Antibody Fv design against a DUF2620 family protein

The target was a DUF2620 family protein from Faecalibaculum rodentium, possibly a single domain of it.

Target sequence: MSFVAYQENENAALIEQYGNGQVEVKVMGDLQAAMALKNGEADYYFGSCQTGAGGALSMAIALNGMSKCIPVAMVGKVLDDAEIAQAIAEGKTAFGFVPESAASVIPVIMNELLK

Starting Fv, heavy (H:) and light (L:) chains, each numbered sequentially: VH: QVQLVQSGAEVKKPGSSVKVSCKASGGSLSSHFISWVRQAPGQGLEWMGWIHSIIGVTNYAQKFQGRVIITADESSNTAYMELNSLKSEDTAVYYCAKDLLKVDYDSGNHIVLYLDIWGQGTMVTVSS VL: DIVLTQTPLSLPVSLGDQASISCRSSQSLLDSDGNTYLHWYLQKPGQSPKLLIYKISNRASGVPDRFSGSGSGTDFTLKISRVEAEDLGVYFCSQENPDAPVTFGAGTKLELK

Computed backbone of the complex, before any changes:
């Protein structure tokens, strides 16, 4: 599976750590990452910003559609494991989160995606 | 607190073009979609298209494809809608509207977009 | 494009009446993500449209609880339990799936008898 991370190298390292050697992760700007998802060059998109939604996902929404995007961790609400699993079952491929939640949500997302 | 202030009314001849401006105040256009919607006198609402204010990606209604150009200028915090090859049936009030990204916490953080803040409207009259 | 058909086109009422407005779509509005992006707007005389209800039944901020929305699939209803003078105007349903063109119903004018 090919993953893209709009954000810091620290998020890419977490994705790789929980990828079990099964994923390739590239760090890109949000436009390039959203294009890679749109073109099928990447399977999944991870983005972070201060709110976990607009800044993280704006480009992914514009290029891939709102129905593919989910803010899994926001200042006001962090999804639990079952809610994340449900979002993945619904076909979400672009995940937004606040940076301070990366270590808690990335492992859950990776576990679901690699099942 | 964001307000959208549109340019003034225009009277145009058939075959000409109009460019309506939509300036945001009290906030930024950044990270938002701006839609254009028109309303002919006594008629309903007709969506024309949207633009992503930062990257300039547009989506046009098929009816207007080839005649409408929607642009945004981040430095002036202004979006524009240009409609070419005007006909009398293009007589309408033209609205800009800012889409709000709303997260529905009760649905497991699903995203919804809707037209949150509307400009005051710009009357464009096309007559010979 | 998805066609939204509103009925009635004109709804004369007395203040205090119940009002019910129908919106029917040419195809199911249930998206693959399980959501239905069916919204309702009110345009008061001389004003721009204003959001009332999003995703079938969720009231926008500041909208009184006398407004309620319901429906599924292709059939949707807006109800006003007790019409007040500030409720007069034209009501539009919309569908706003980001993967498809936005469309509006033709509107229902709520007006005094």

All structures and binding effects described here came from computation, not experiment.

Trial 1. The swap was H:V103L, in CDR-H3, where valine had rested against P71 and M74 of the target (target residues carry no prefix). Owing to this swap, the modelled complex weakened sharply, and the starting design remained the reference, the best design so far. No reliable pose emerged, so the new contacts were unknown. Leucine is also hydrophobic but reaches farther and branches differently, so the site may have needed valine's compact shape.

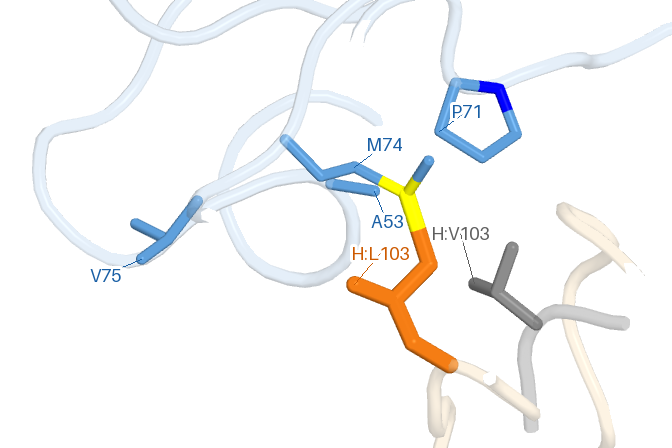
H:V103L beside target P71 and M74, with the old side chain in gray, the new one in orange and target residues in blue. These views use one predicted model apiece and draw its polar contacts as dashes; the text counts only contacts that most of the models share.

Trial 2. L:P98F replaced a CDR-L3 proline that had packed against M66, in a helical part of the target. The swap was expected to weaken binding greatly, and it was dropped. The variant could not be placed on the target with confidence. An aromatic ring is ordinarily a reasonable partner for methionine, and there were no contacts to explain the loss in this background.

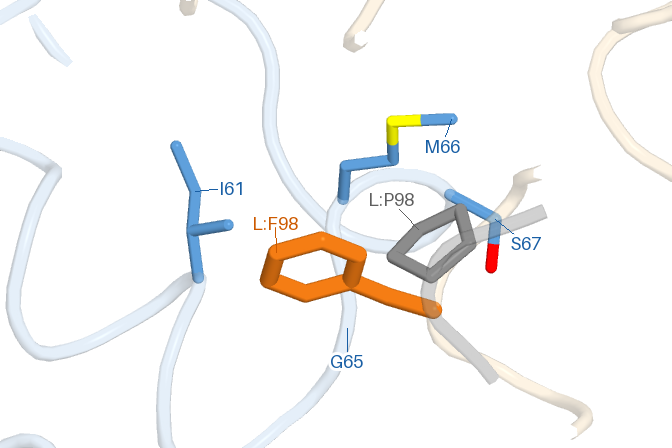
L:P98F near target I61, G65, M66 and S67.

Trial 3. H:V103L, H:G108P and H:N109T were made together in CDR-H3. H:V103 had contacted P71 and M74, while H:G108 had only grazed I70, L79 and E83. H:N109 had hydrogen-bonded to the backbone of P71 and lain against P71, K77 and L79. The predicted outcome was a large loss of binding, and the reference stood. The pose was too uncertain to read. H:V103L had already been harmful alone, so the effects of stiffening the loop with proline and removing the asparagine amide could not be judged.

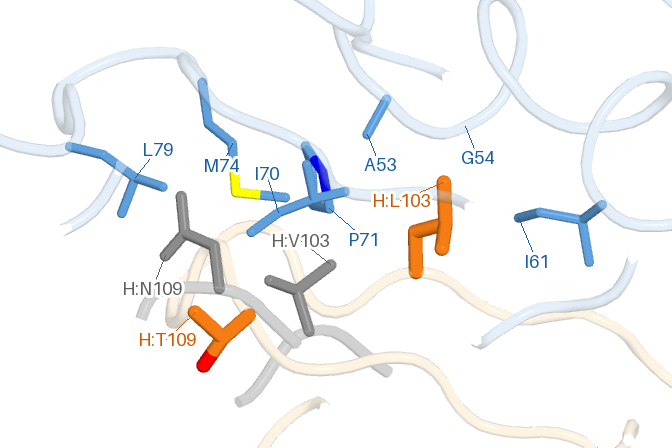
H:N109T and H:V103L with target I70, P71, M74 and L79.

Trial 4. This trial combined H:I54S, H:D99E and L:D33E. H:I54 in CDR-H2 had packed against M59, H:D99 in CDR-H3 had made no lasting target contact, and L:D33 in CDR-L1 had formed a salt bridge with K92. Owing to these swaps, the modelled complex strengthened, and all three entered the new reference. H:S54 only brushed M59, and H:E99 still had no stable target contact. The longer L:E33 kept the K92 bridge and also reached E90, despite their like charges. Elsewhere, the backbone of H:S31 gained a hydrogen bond to S58, and H:N109 lost its packing against P71. No single swap could be credited, but the isoleucine's contact with M59 appeared dispensable.

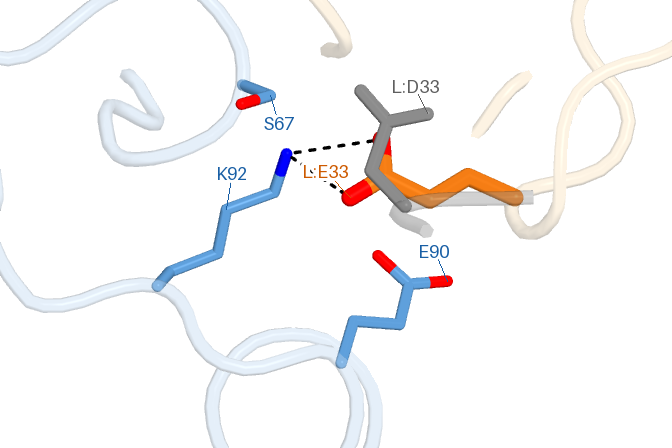
L:D33E near target S67, E90 and K92.

Trial 5. H:N109H replaced the asparagine that hydrogen-bonded to the P71 backbone and leaned on L79. The swap was expected to weaken binding severely, and the reference was unchanged. No trustworthy pose was found. Histidine can form hydrogen bonds too, but a backbone partner has little freedom to adjust, and the ring probably could not reproduce the amide's geometry.

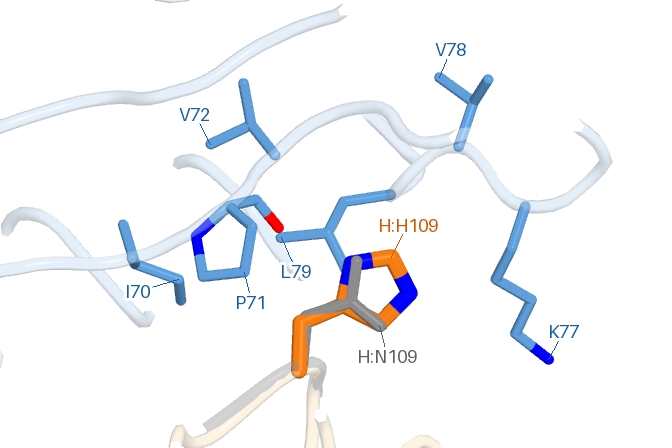
H:N109H among target I70, P71, K77 and L79.

Trial 6. The swaps were H:Y105W, H:I111K and L:P98Y. In CDR-H3, H:Y105 had lain against M74 and K77, and H:I111 had sat among I61, M66, C69 and P71. L:P98 had touched M66. The computed outcome was a large loss of binding, and none of the swaps was kept. The variant had no dependable pose. Placing a charged lysine in a hydrophobic patch was a plausible cause, although the two bulkier aromatic side chains could also have contributed.

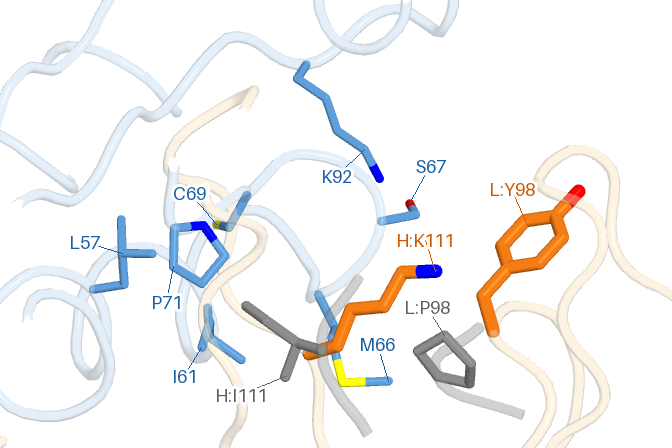
H:I111K and L:P98Y, overlaid on the earlier design's pose, with target I61, M66, C69 and P71.

Trial 7. L:E33R reversed the charge of the residue that bridged to K92 and lay against E90. Owing to this swap, the predicted complex weakened greatly, so glutamate stayed. Arginine formed a salt bridge with E90 but brought its positive charge close to K92. L:Y37 lost contact with M66, while L:P98 picked up S67. One salt bridge had been traded for another, which suggested that K92 was the more useful partner or that arginine disturbed the neighboring packing.

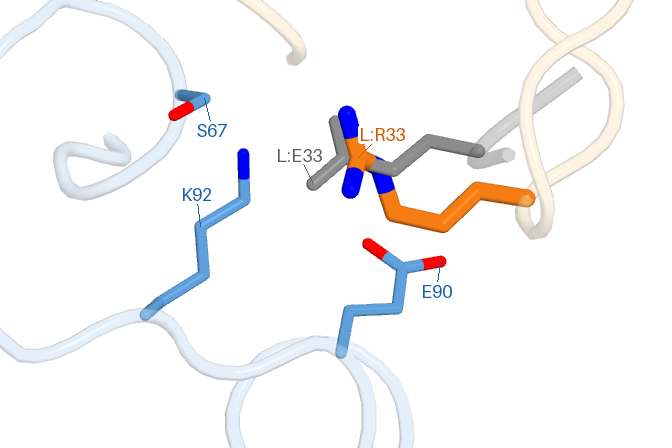
L:E33R with target S67, E90 and K92.

Trial 8. H:N109A cut the side chain that engaged the P71 backbone and L79 down to a methyl group. This was expected to weaken binding substantially, and it was not carried forward. The model gave no convincing pose. Since both a larger and a smaller residue had fared poorly here, crowding alone was an unlikely explanation, and the amide's hydrogen bond seemed to matter.

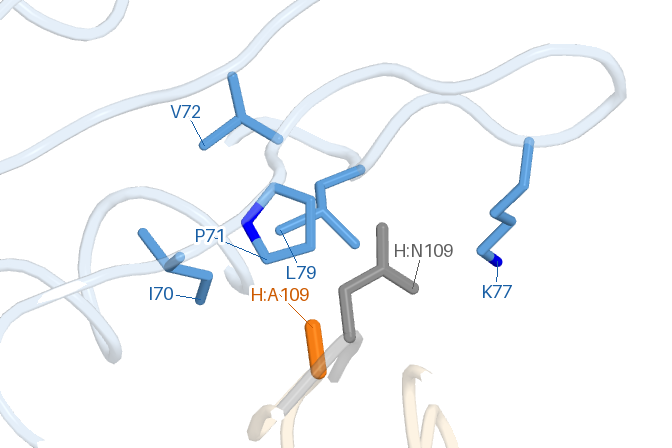
H:N109A near target I70, P71, K77 and L79.

Trial 9. H:H110G removed a CDR-H3 histidine that had hydrogen-bonded to E90. The predicted outcome was a large loss of binding, and the reference held. Glycine made only a glancing contact with P71, and the loop's other contacts shifted. H:N109 lost both its P71 hydrogen bond and L79, H:Y105 took these over and also packed against P71, and H:L113 left M66. The histidine may have held the loop in position as well as bonding to E90, and the tyrosine's new contacts did not compensate.

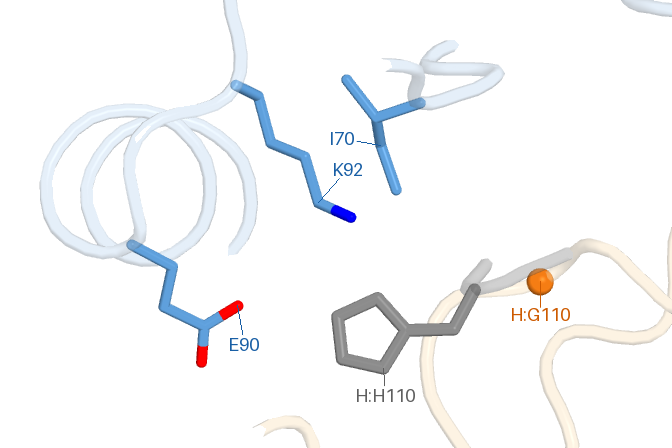
H:H110G with target I70, E90 and K92.

Trial 10. H:N109S put a short hydroxyl side chain in place of the asparagine that contacted the P71 backbone and L79. Owing to this swap, the modelled complex weakened considerably, and asparagine was retained. Serine made no persistent target contact. H:Y105 gained L79, but both H:H110 and L:E33 lost their hold on E90. Serine was probably too short to supply the backbone bond, and the losses around it suggested that H:N109 helped seat its neighbors.

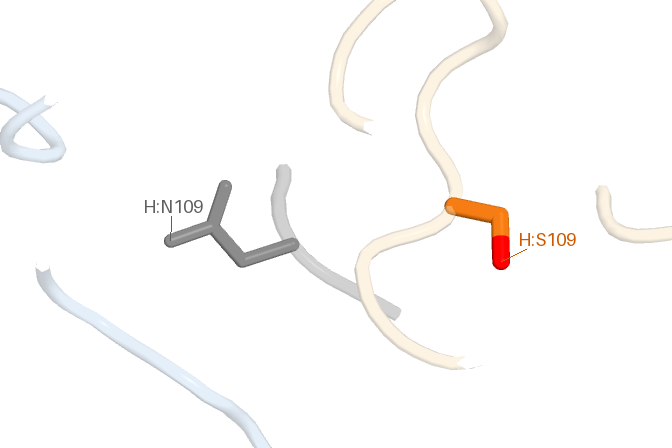
H:N109S, with the old binder overlaid on the new pose and no target residue near enough to draw.

Trial 11. H:S31L, H:I111T and L:P98E were tried together. H:S31 in CDR-H1 had bonded to S58 through its backbone, H:I111 had contacted I61, M66, C69 and P71, and L:P98 had rested on M66. The combination was expected to weaken binding greatly and was discarded. Its placement on the target was unresolved. As in trial 6, hydrophobic packing around M66 may have suffered, here from a smaller, polar threonine and a charged glutamate, but no swap was isolated.

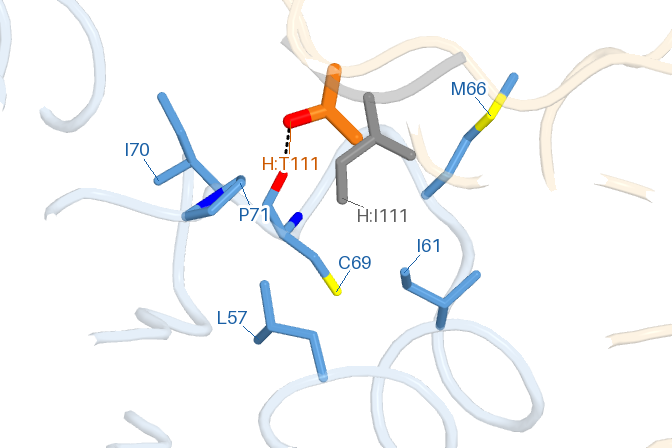
H:I111T among target I61, M66, C69 and P71.

Trial 12. L:P98F again replaced the proline against M66, now in the reference carrying the trial 4 swaps. The predicted outcome was a large gain in binding, and this variant became the reference. Phenylalanine packed against both I61 and M66. The adjacent L:D99 gained contacts with G65 and M66 and a hydrogen bond to the M66 backbone. The ring probably covered more of the hydrophobic patch, and losing proline may have let the loop settle closer. The contrast with trial 2 suggested a dependence on H:I54S, H:D99E or L:D33E, though the contacts did not show which or why.

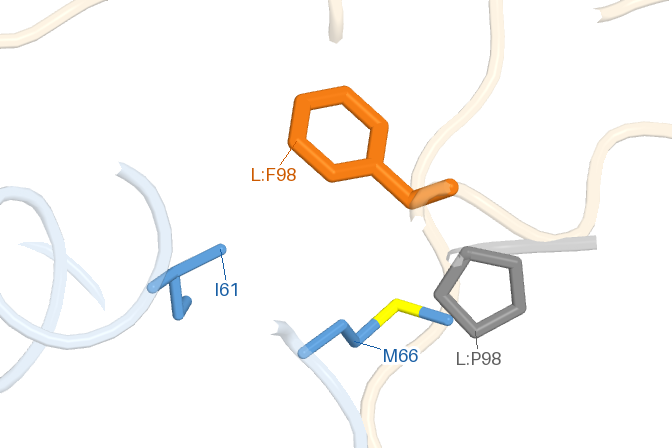
L:P98F beside target I61 and M66.

Trial 13. H:H110D put an acidic residue in place of the histidine bonded to E90. Owing to this swap, the computed complex weakened markedly, and histidine stayed. Aspartate found no steady partner on the target. H:Y105 lost G76, and H:N109 lost K77 while regaining packing against P71. Both glycine and aspartate had given up the E90 bond, its loss being the likeliest shared cause, and aspartate may also have been repelled by the glutamate.

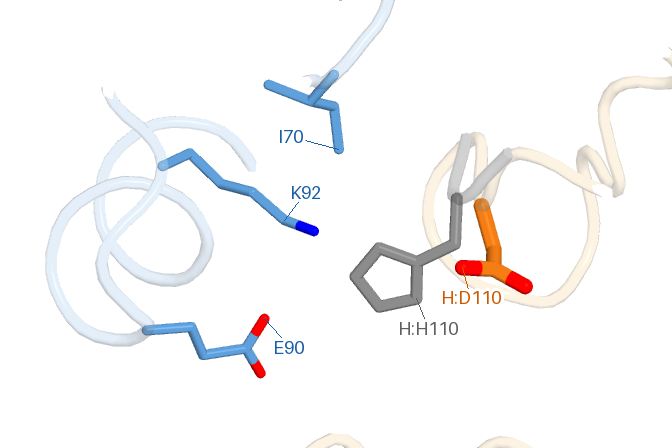
H:H110D with target I70, E90 and K92.

Trial 14. L:V102T changed a CDR-L3 valine that had no consistent contact with the target. The swap was expected to improve binding, and it was kept. Threonine made no consistent contact either, but H:W50 in CDR-H2 now packed against A62. An indirect adjustment between the two chains was possible, although the contacts did not establish a cause.

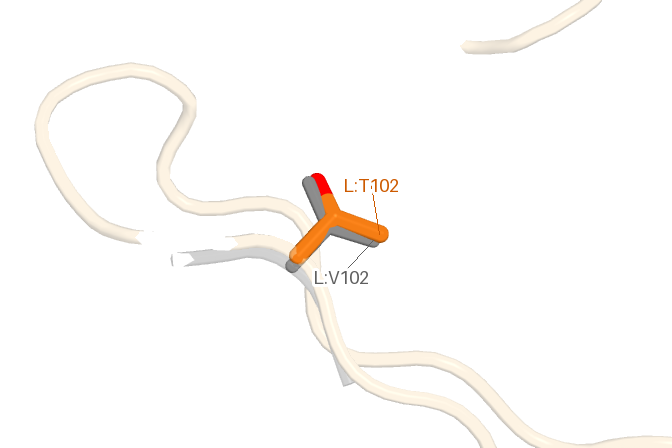
L:V102T, with no target residue near enough to draw.

The trial 14 design was the best overall, with a confidently modelled interface and far better predicted binding than the start. It carried H:I54S, H:D99E, L:D33E, L:P98F and L:V102T.

Final sequence: VH: QVQLVQSGAEVKKPGSSVKVSCKASGGSLSSHFISWVRQAPGQGLEWMGWIHSSIGVTNYAQKFQGRVIITADESSNTAYMELNSLKSEDTAVYYCAKELLKVDYDSGNHIVLYLDIWGQGTMVTVSS VL: DIVLTQTPLSLPVSLGDQASISCRSSQSLLDSEGNTYLHWYLQKPGQSPKLLIYKISNRASGVPDRFSGSGSGTDFTLKISRVEAEDLGVYFCSQENFDAPTTFGAGTKLELK

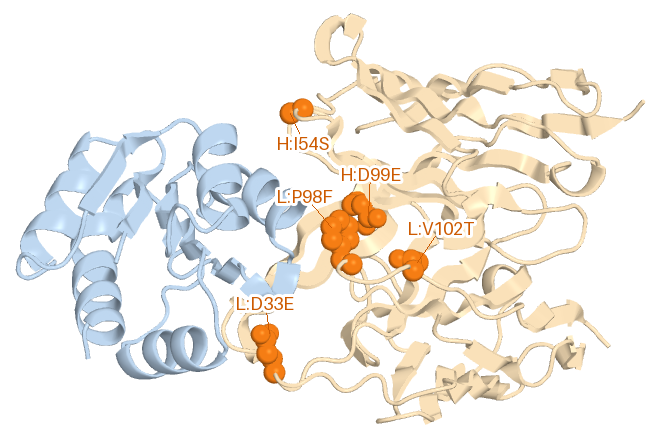
The whole final complex, with the target in pale blue, the binder in pale orange and side chains that differ from the start as orange spheres.

The predictions favored hydrophobic cover for the target's I61, M66, C69 and P71, supplied by H:I111, L:Y37 and L:F98, with the phenylalanine helping only in the later background. Beside this patch, L:D99 hydrogen-bonded to M66 and S67. H:F33, H:W50, H:H52, H:I55 and H:V57 covered the helical surface from S58 to L63, with hydrogen bonds to S58 from H:H52 and the H:S31 backbone. At M74, the favored arrangement was a compact H:V103 alongside the aromatic H:Y105.

The favored polar partners were specific: asparagine at H:109 for the P71 backbone, histidine at H:110 for E90, and an acidic side chain at L:33 for K92. The predictions argued against leucine at H:103, any of the tested replacements at H:109 or H:110, and arginine at L:33. Polar or charged residues at H:111 and glutamate at L:98 also looked unfavorable, although these were tested only in combinations.